Researcher: The UPF0125 protein USCGTAYLOR_01621, from Gammaproteobacteria, offers a surface of strands and loops where hydrophobic side chains lie among arginines. How does a minibinder cover the greasy parts while accommodating those charges?

The target sequence is MEPGGNASVAIRVAYSTREEQVIIELSVPHGTTIQEAIQRSGILNRYPDIDLRRQGVGVFGQARALDYCPRTGDRIEIYRPLVLDPKEARRKRKKSI

The 82-residue starting binder is MDEEREELIEMIKALRKAIEKALEKPDGKEDSDKIILAYMRLQTELDEDGEPDEEVYEMFESLEPLFNEWADKIRAAREAAQ

Co-folded model of the target and the binder:
Amino acid sequence: MEPGGNASVAIRVAYSTREEQVIIELSVPHGTTIQEAIQRSGILNRYPDIDLRRQGVGVFGQARALDYCPRTGDRIEIYRPLVLDPKEARRKRKKSI
Amino acid sequence: MDEEREELIEMIKALRKAIEKALEKPDGKEDSDKIILAYMRLQTELDEDGEPDEEVYEMFESLEPLFNEWADKIRAAREAAQ
């Protein structure tokens, strides 16, 4: 039987640009939110254009709110910025060039 | 022949193979970081390049059902391991 939950959780933060694919591993206190974990990872300093108000986040492919508290083993994923209309974005890409 | 286009096609093919292989595993965890990073990179490439290529977009869109099945498998395996 293990003692009750420990004070920290081991997690990962994943982000991809055209040039780089990044996984940052870190330990955060139990009860840390996704938003705080992303801040503590340093990834916002590395990629200052990330705007969590416009970019979705998730865990294992499932969208989560910024106040979700990850568990040990979770991979936090920062997705591409929200587009206005996926249908319009696809038509616009089809017409360029 | 556009080298950038061929590179995207090869990336999509490689990702499809990786997802299919991961789906053969009981929990789907093998290469999970590589799969998600490759998927996110492809999304970025297709959004930022603005290159209209119907074949490439169709190939990438065809991955979505496989990717979703794989992601569901990982989540289910994580819940079962609690």

Modeller: All structures and outcomes here are computed, and none has been checked by experiment. Initially, binder helix 2 lays I36, L37 and M40 across the strands, with acidic residues on either side meeting target arginines. Helix 3 reaches the loop around target F60. Each step is compared with the template, the best design so far.

Researcher: What does T44->A + D47->S do in helix 2?

Modeller: It is favored by the calculation and becomes the template. Position 44 shifts from target R18 to T17 and R80, while position 47 leaves target R80 and only grazes P81 and V83. Binder R41 gains a hydrogen bond to the target's R18 backbone, and binder Y57 meets target P86. Smaller side chains may let the helix settle differently.

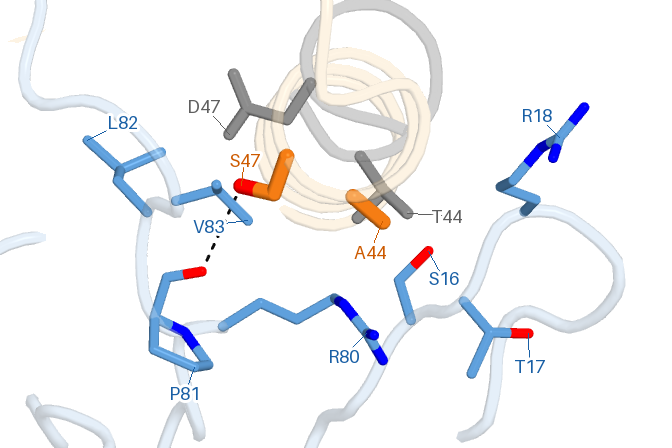
T44->A + D47->S near target T17, R18 and R80, with old side chains gray, new ones orange and target residues blue. In every panel, a dashed line is a polar contact in that particular model; only those that persist from model to model count as bonds in the text.

Researcher: And E64->L + F67->Y in helix 3?

Modeller: That is inferior by the score. Binder E64 has no lasting contact, and F67 rests against target G61. The variant cannot be placed reliably, so its contacts offer no explanation.

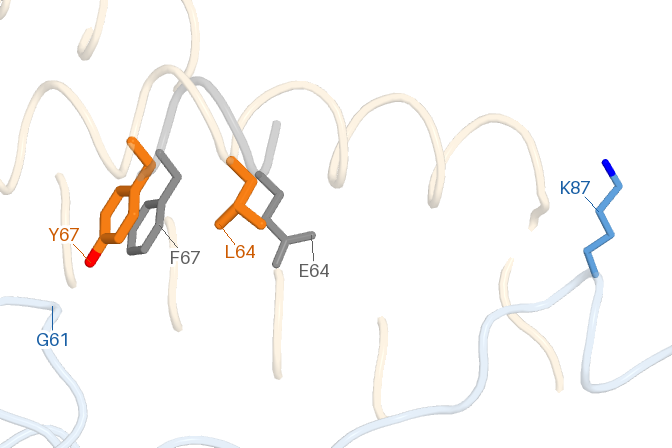
E64->L + F67->Y with target G61 and K87.

Researcher: What about D33->V + E58->V?

Modeller: The pair is predicted to be very damaging, leaving the binding arrangement uncertain. In the template, D33 forms salt bridges with target R12 and R75, and E58 in helix 3 pairs with target R90. Valine cannot replace these charges, a plausible cause, though the effects are not separated.

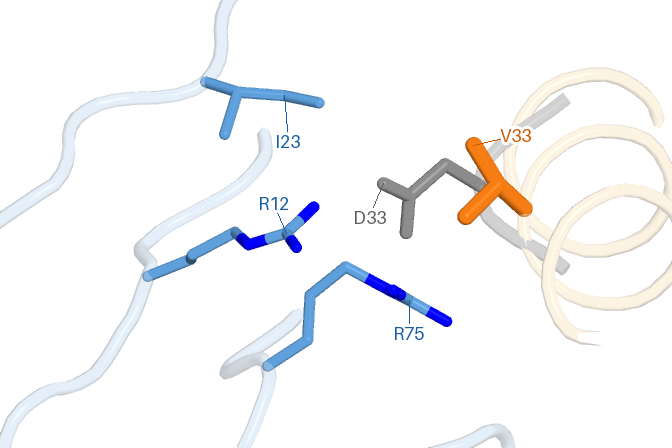
D33->V with target R12, I23 and R75.

Researcher: How does L37->A + F67->V fare?

Modeller: The calculation strongly disfavors it and finds no dependable placement. Binder L37 normally lies against target Q21 and I23, and F67 against target G61. Shortening both probably removes useful packing.

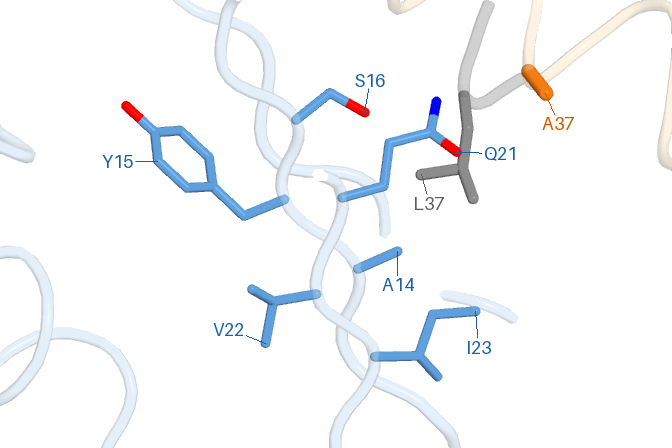
L37->A with target residues including Q21 and I23.

Researcher: And M40->L + Y57->F?

Modeller: It is far superior by the score, and both swaps enter the template. L40 keeps methionine's contacts with target A14, Y15 and Y79, but not S16. In helix 3, position 57 moves from target P86 to L82 and L84. Binder Q43 gains a hydrogen bond to the target's R80 backbone, while binder R41 loses a backbone hydrogen bond to target S16. Less flexible leucine and a ring without a hydroxyl may suit these hydrophobic patches, but neither earns the credit alone.

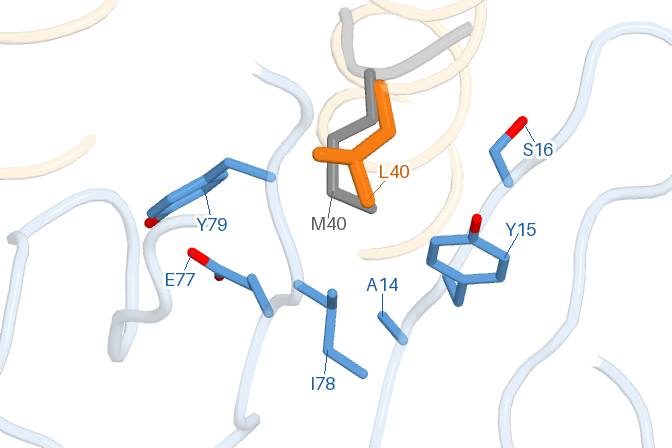
M40->L with target A14, Y15, S16 and Y79.

Researcher: What follows from I36->A + R41->K?

Modeller: This step is disfavored. A36 still touches target R75 but no longer reaches E77, and binder L40 loses target Y15. K41 hydrogen-bonds to the target's R18 backbone, and binder L37 gains backbone hydrogen bonds to target S16 and Q21. Those additions apparently do not offset the lost packing.

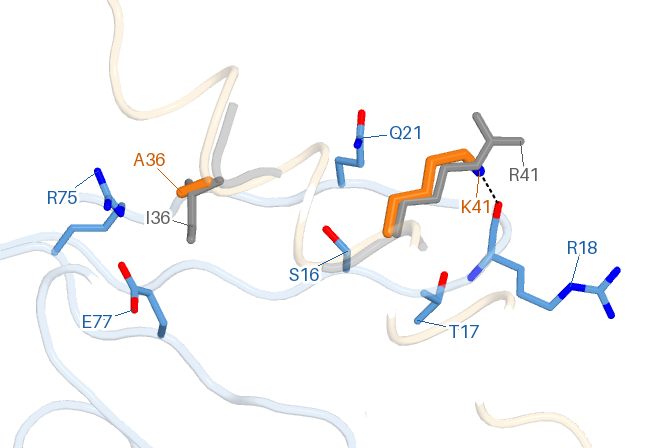
I36->A + R41->K with target R18, R75 and E77.

Researcher: And R41->L + E61->D?

Modeller: By the score, it is far inferior. Binder R41 only brushes target S16, T17, R18 and Q21, and leucine does likewise without R18. Position 61 in helix 3 stays unengaged, while binder L40 loses target Y15. These modest changes do not readily explain so large a drop.

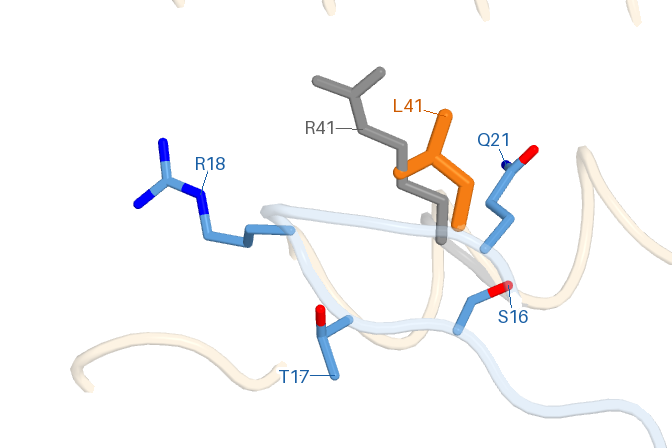
R41->L with target S16, T17, R18 and Q21.

Researcher: What about I74->N + Q82->E, toward the binder's C terminus?

Modeller: It is predicted to be damaging. E82 turns a faint contact with target R71 into a salt bridge, and binder D72 gains a hydrogen bond to target Q62. However, N74 loses isoleucine's contact with target F60. Covering that ring may matter more than adding polar contacts nearby.

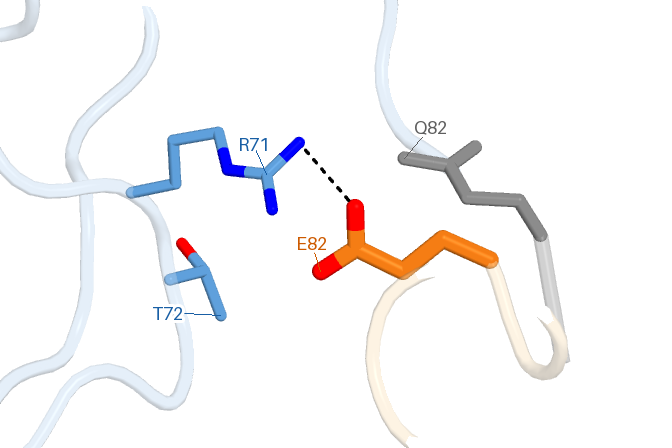
Q82->E with target R71 and T72.

Researcher: How about I36->A + E69->A?

Modeller: The calculation disfavors it. Position 36 again loses target E77, while position 69 in helix 3 has no persistent contact either way. Binder F57 gains target P86, and binder E58 pairs with target R90. Both steps containing A36 suggest that isoleucine's bulk is useful, though neither isolates it.

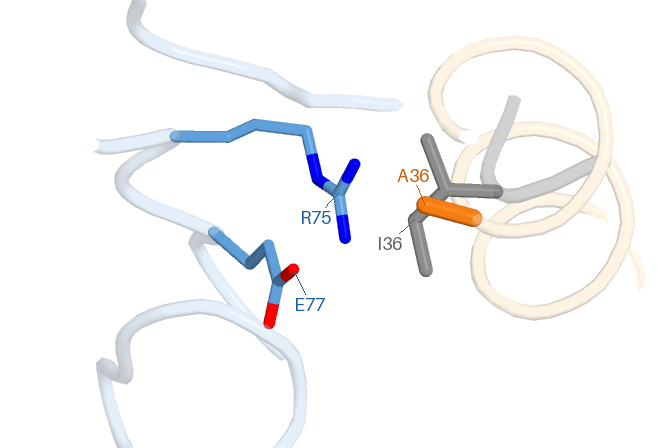
I36->A with target R75 and E77.

Researcher: And R41->W + A44->L?

Modeller: That is predicted to be severely damaging, and no trustworthy complex emerges. Binder A44 sits against target T17 and R80, with R41 lightly touching the target one helical turn away. Bulky replacements may crowd this stretch.

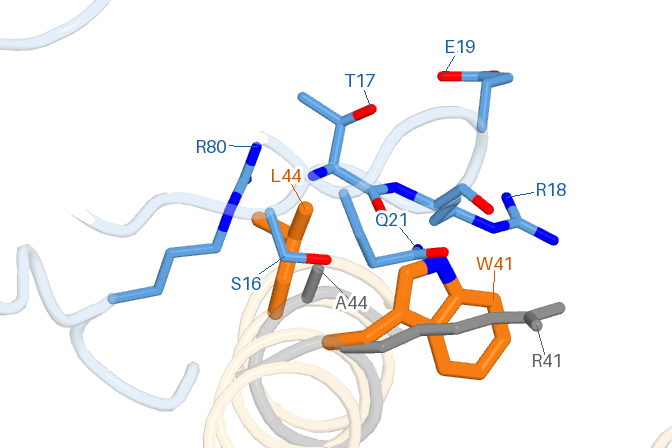
R41->W + A44->L, laid onto the earlier design's pose, with target T17, R18 and R80.

Researcher: What does F67->Y + I74->L give?

Modeller: A design far inferior by the score. Y67 still meets target G61, and L74 still meets target F60. Binder R41 and F57 even gain contacts with target R18 and P86, respectively. The contacts do not explain the result, although the added hydroxyl or altered branching might fit poorly.

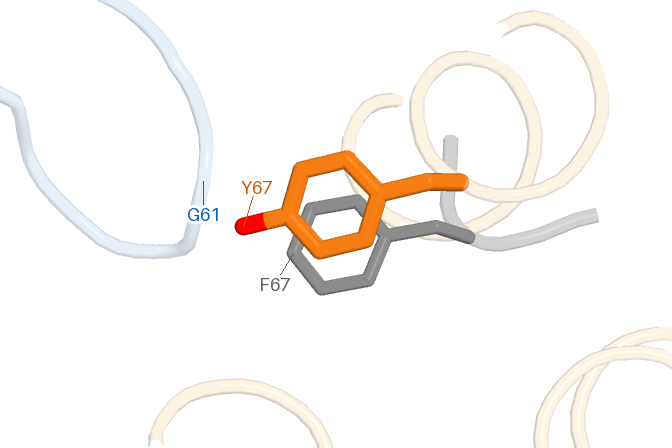
F67->Y with target G61.

Researcher: And E51->P + D72->K?

Modeller: This pair is predicted to be advantageous and joins the template. Loop position 51 gives up a salt bridge to target K92, and position 72 in helix 3 has no stable target contact before or after. The contacts therefore do not explain the gain. Proline might stiffen the loop, or the changed charge might help.

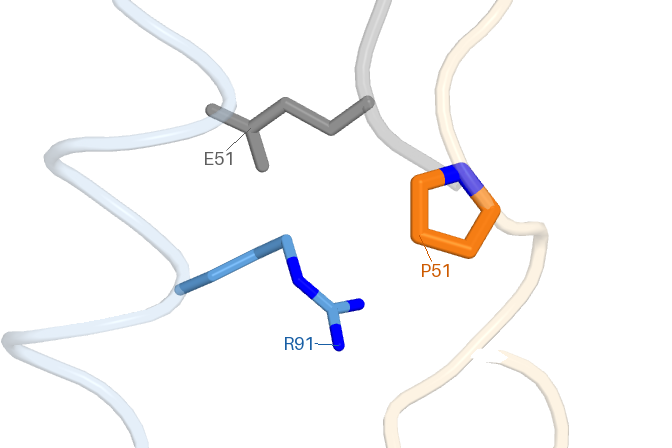
E51->P with target R91, the old binder laid onto the new pose.

Researcher: What happens with Q43->R + S62->D?

Modeller: It is disfavored against the new template. R43 keeps the hydrogen bond to the target's R80 backbone, but its packing shifts from target R80 to Y79 and L82. Position 62 in helix 3 remains unengaged. Binder Y39 gains target Y79, yet binder F67 loses target G61 and binder R78 loses its hydrogen bond to the target's G73 backbone. Gains along helix 2 may come at the expense of helix 3.

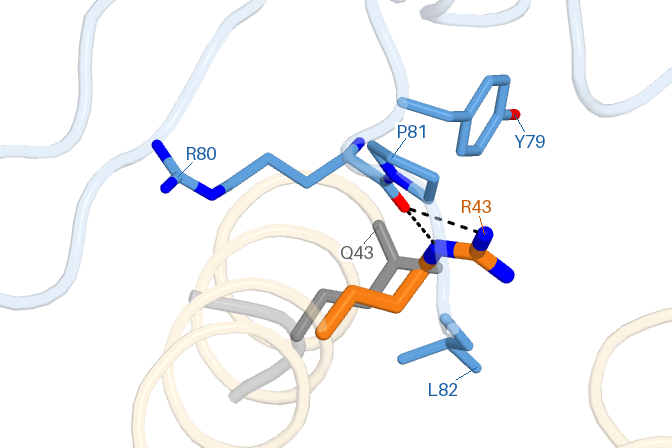
Q43->R with target Y79, R80, P81 and L82.

Researcher: And Q43->R + D49->L?

Modeller: This is also inferior by the score. Binder R43 and Y39 behave as before, and R78 again loses that hydrogen bond, though it also moves away from the like charge of target R71. L49 touches target R18 but cannot keep aspartate's salt bridge, and binder E48 loses its bridge to that arginine too. Poorer charge pairing may contribute.

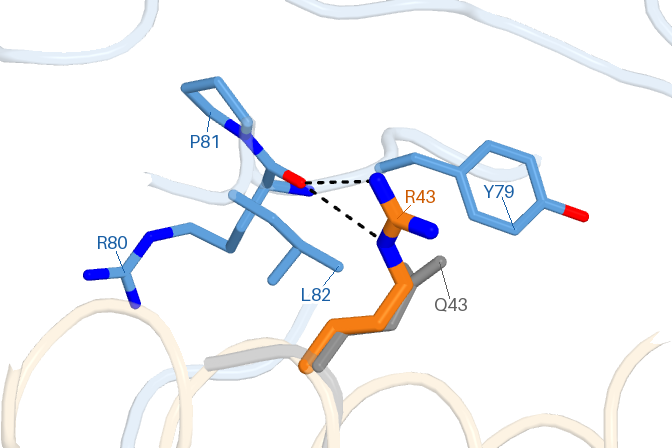
Q43->R beside the target loop from Y79 to L82.

Researcher: What about D49->L + A71->N?

Modeller: The prediction is that it is damaging. L49 again trades the salt bridge with target R18 for packing, here adding a backbone hydrogen bond to target R93. In helix 3, N71 lies against target F60 and G61, which alanine only skims. The lost charge pair is a reasonable suspect in both L49 variants.

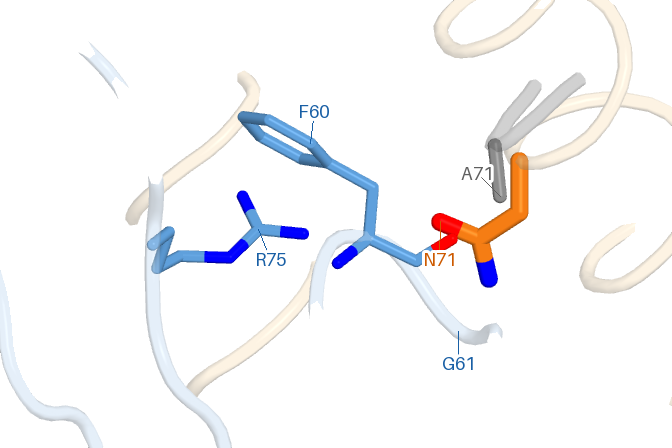
A71->N with target F60, G61 and R75.

Researcher: And L46->I + R78->W?

Modeller: It is disfavored by the calculation. Position 46 in helix 2 loses target L82. W78 retains packing with target F60 and G73, but loses arginine's hydrogen bonds to the target's T72 and G73 backbone and its salt bridge to target D74. Binder R75 also lets go of target F60. New contacts from binder E4, Q43 and S47 apparently do not compensate.

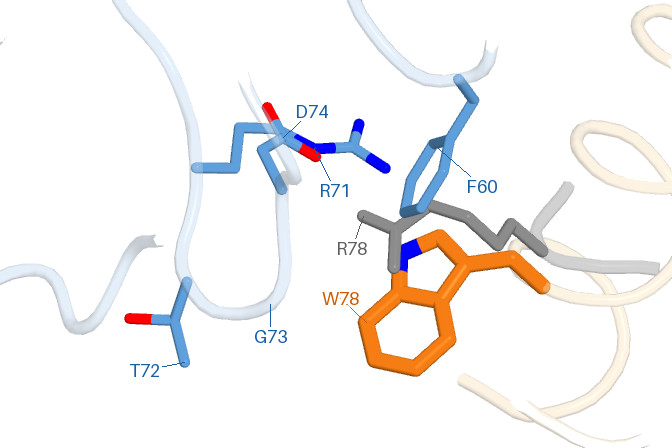
R78->W with target F60, R71, T72, G73 and D74.

Researcher: Which design is best overall?

Modeller: The one carrying M40->L + T44->A + D47->S + E51->P + Y57->F + D72->K. It is far superior to the start by the score, and its interface is predicted with confidence.

Its sequence is MDEEREELIEMIKALRKAIEKALEKPDGKEDSDKIILAYLRLQAELSEDGPPDEEVFEMFESLEPLFNEWAKKIRAAREAAQ

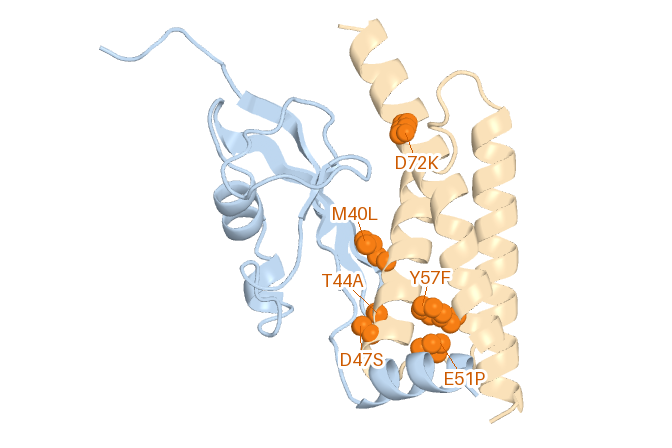
The final complex, with the target pale blue, the binder pale orange and side chains that differ from the start as orange spheres.

Researcher: So what does this target want from a binder?

Modeller: The swaps come in pairs, so individual preferences are inferences. Along helix 2, the predictions favor a hydrophobic middle of I36, L37 and L40, flanked by acids: D33 for target R12 and R75, and E45, E48 and D49 for target R18. They also favor small residues at binder positions 44 and 47, glutamine at 43 against target R80, and L46 and F57 beside target L82.

Around target F60 and G61, they favor binder F67 and I74 for packing, with binder R75 and R78 hydrogen-bonding to the target backbone and R78 pairing with target D74. Binder P51 and K72 are favored together without lasting target contacts.

The predictions argue against trimming the hydrophobic anchors, removing the acids that face arginines, placing bulky hydrophobic residues at binder positions 41 and 44, or assuming that a conservative swap or an added contact will help.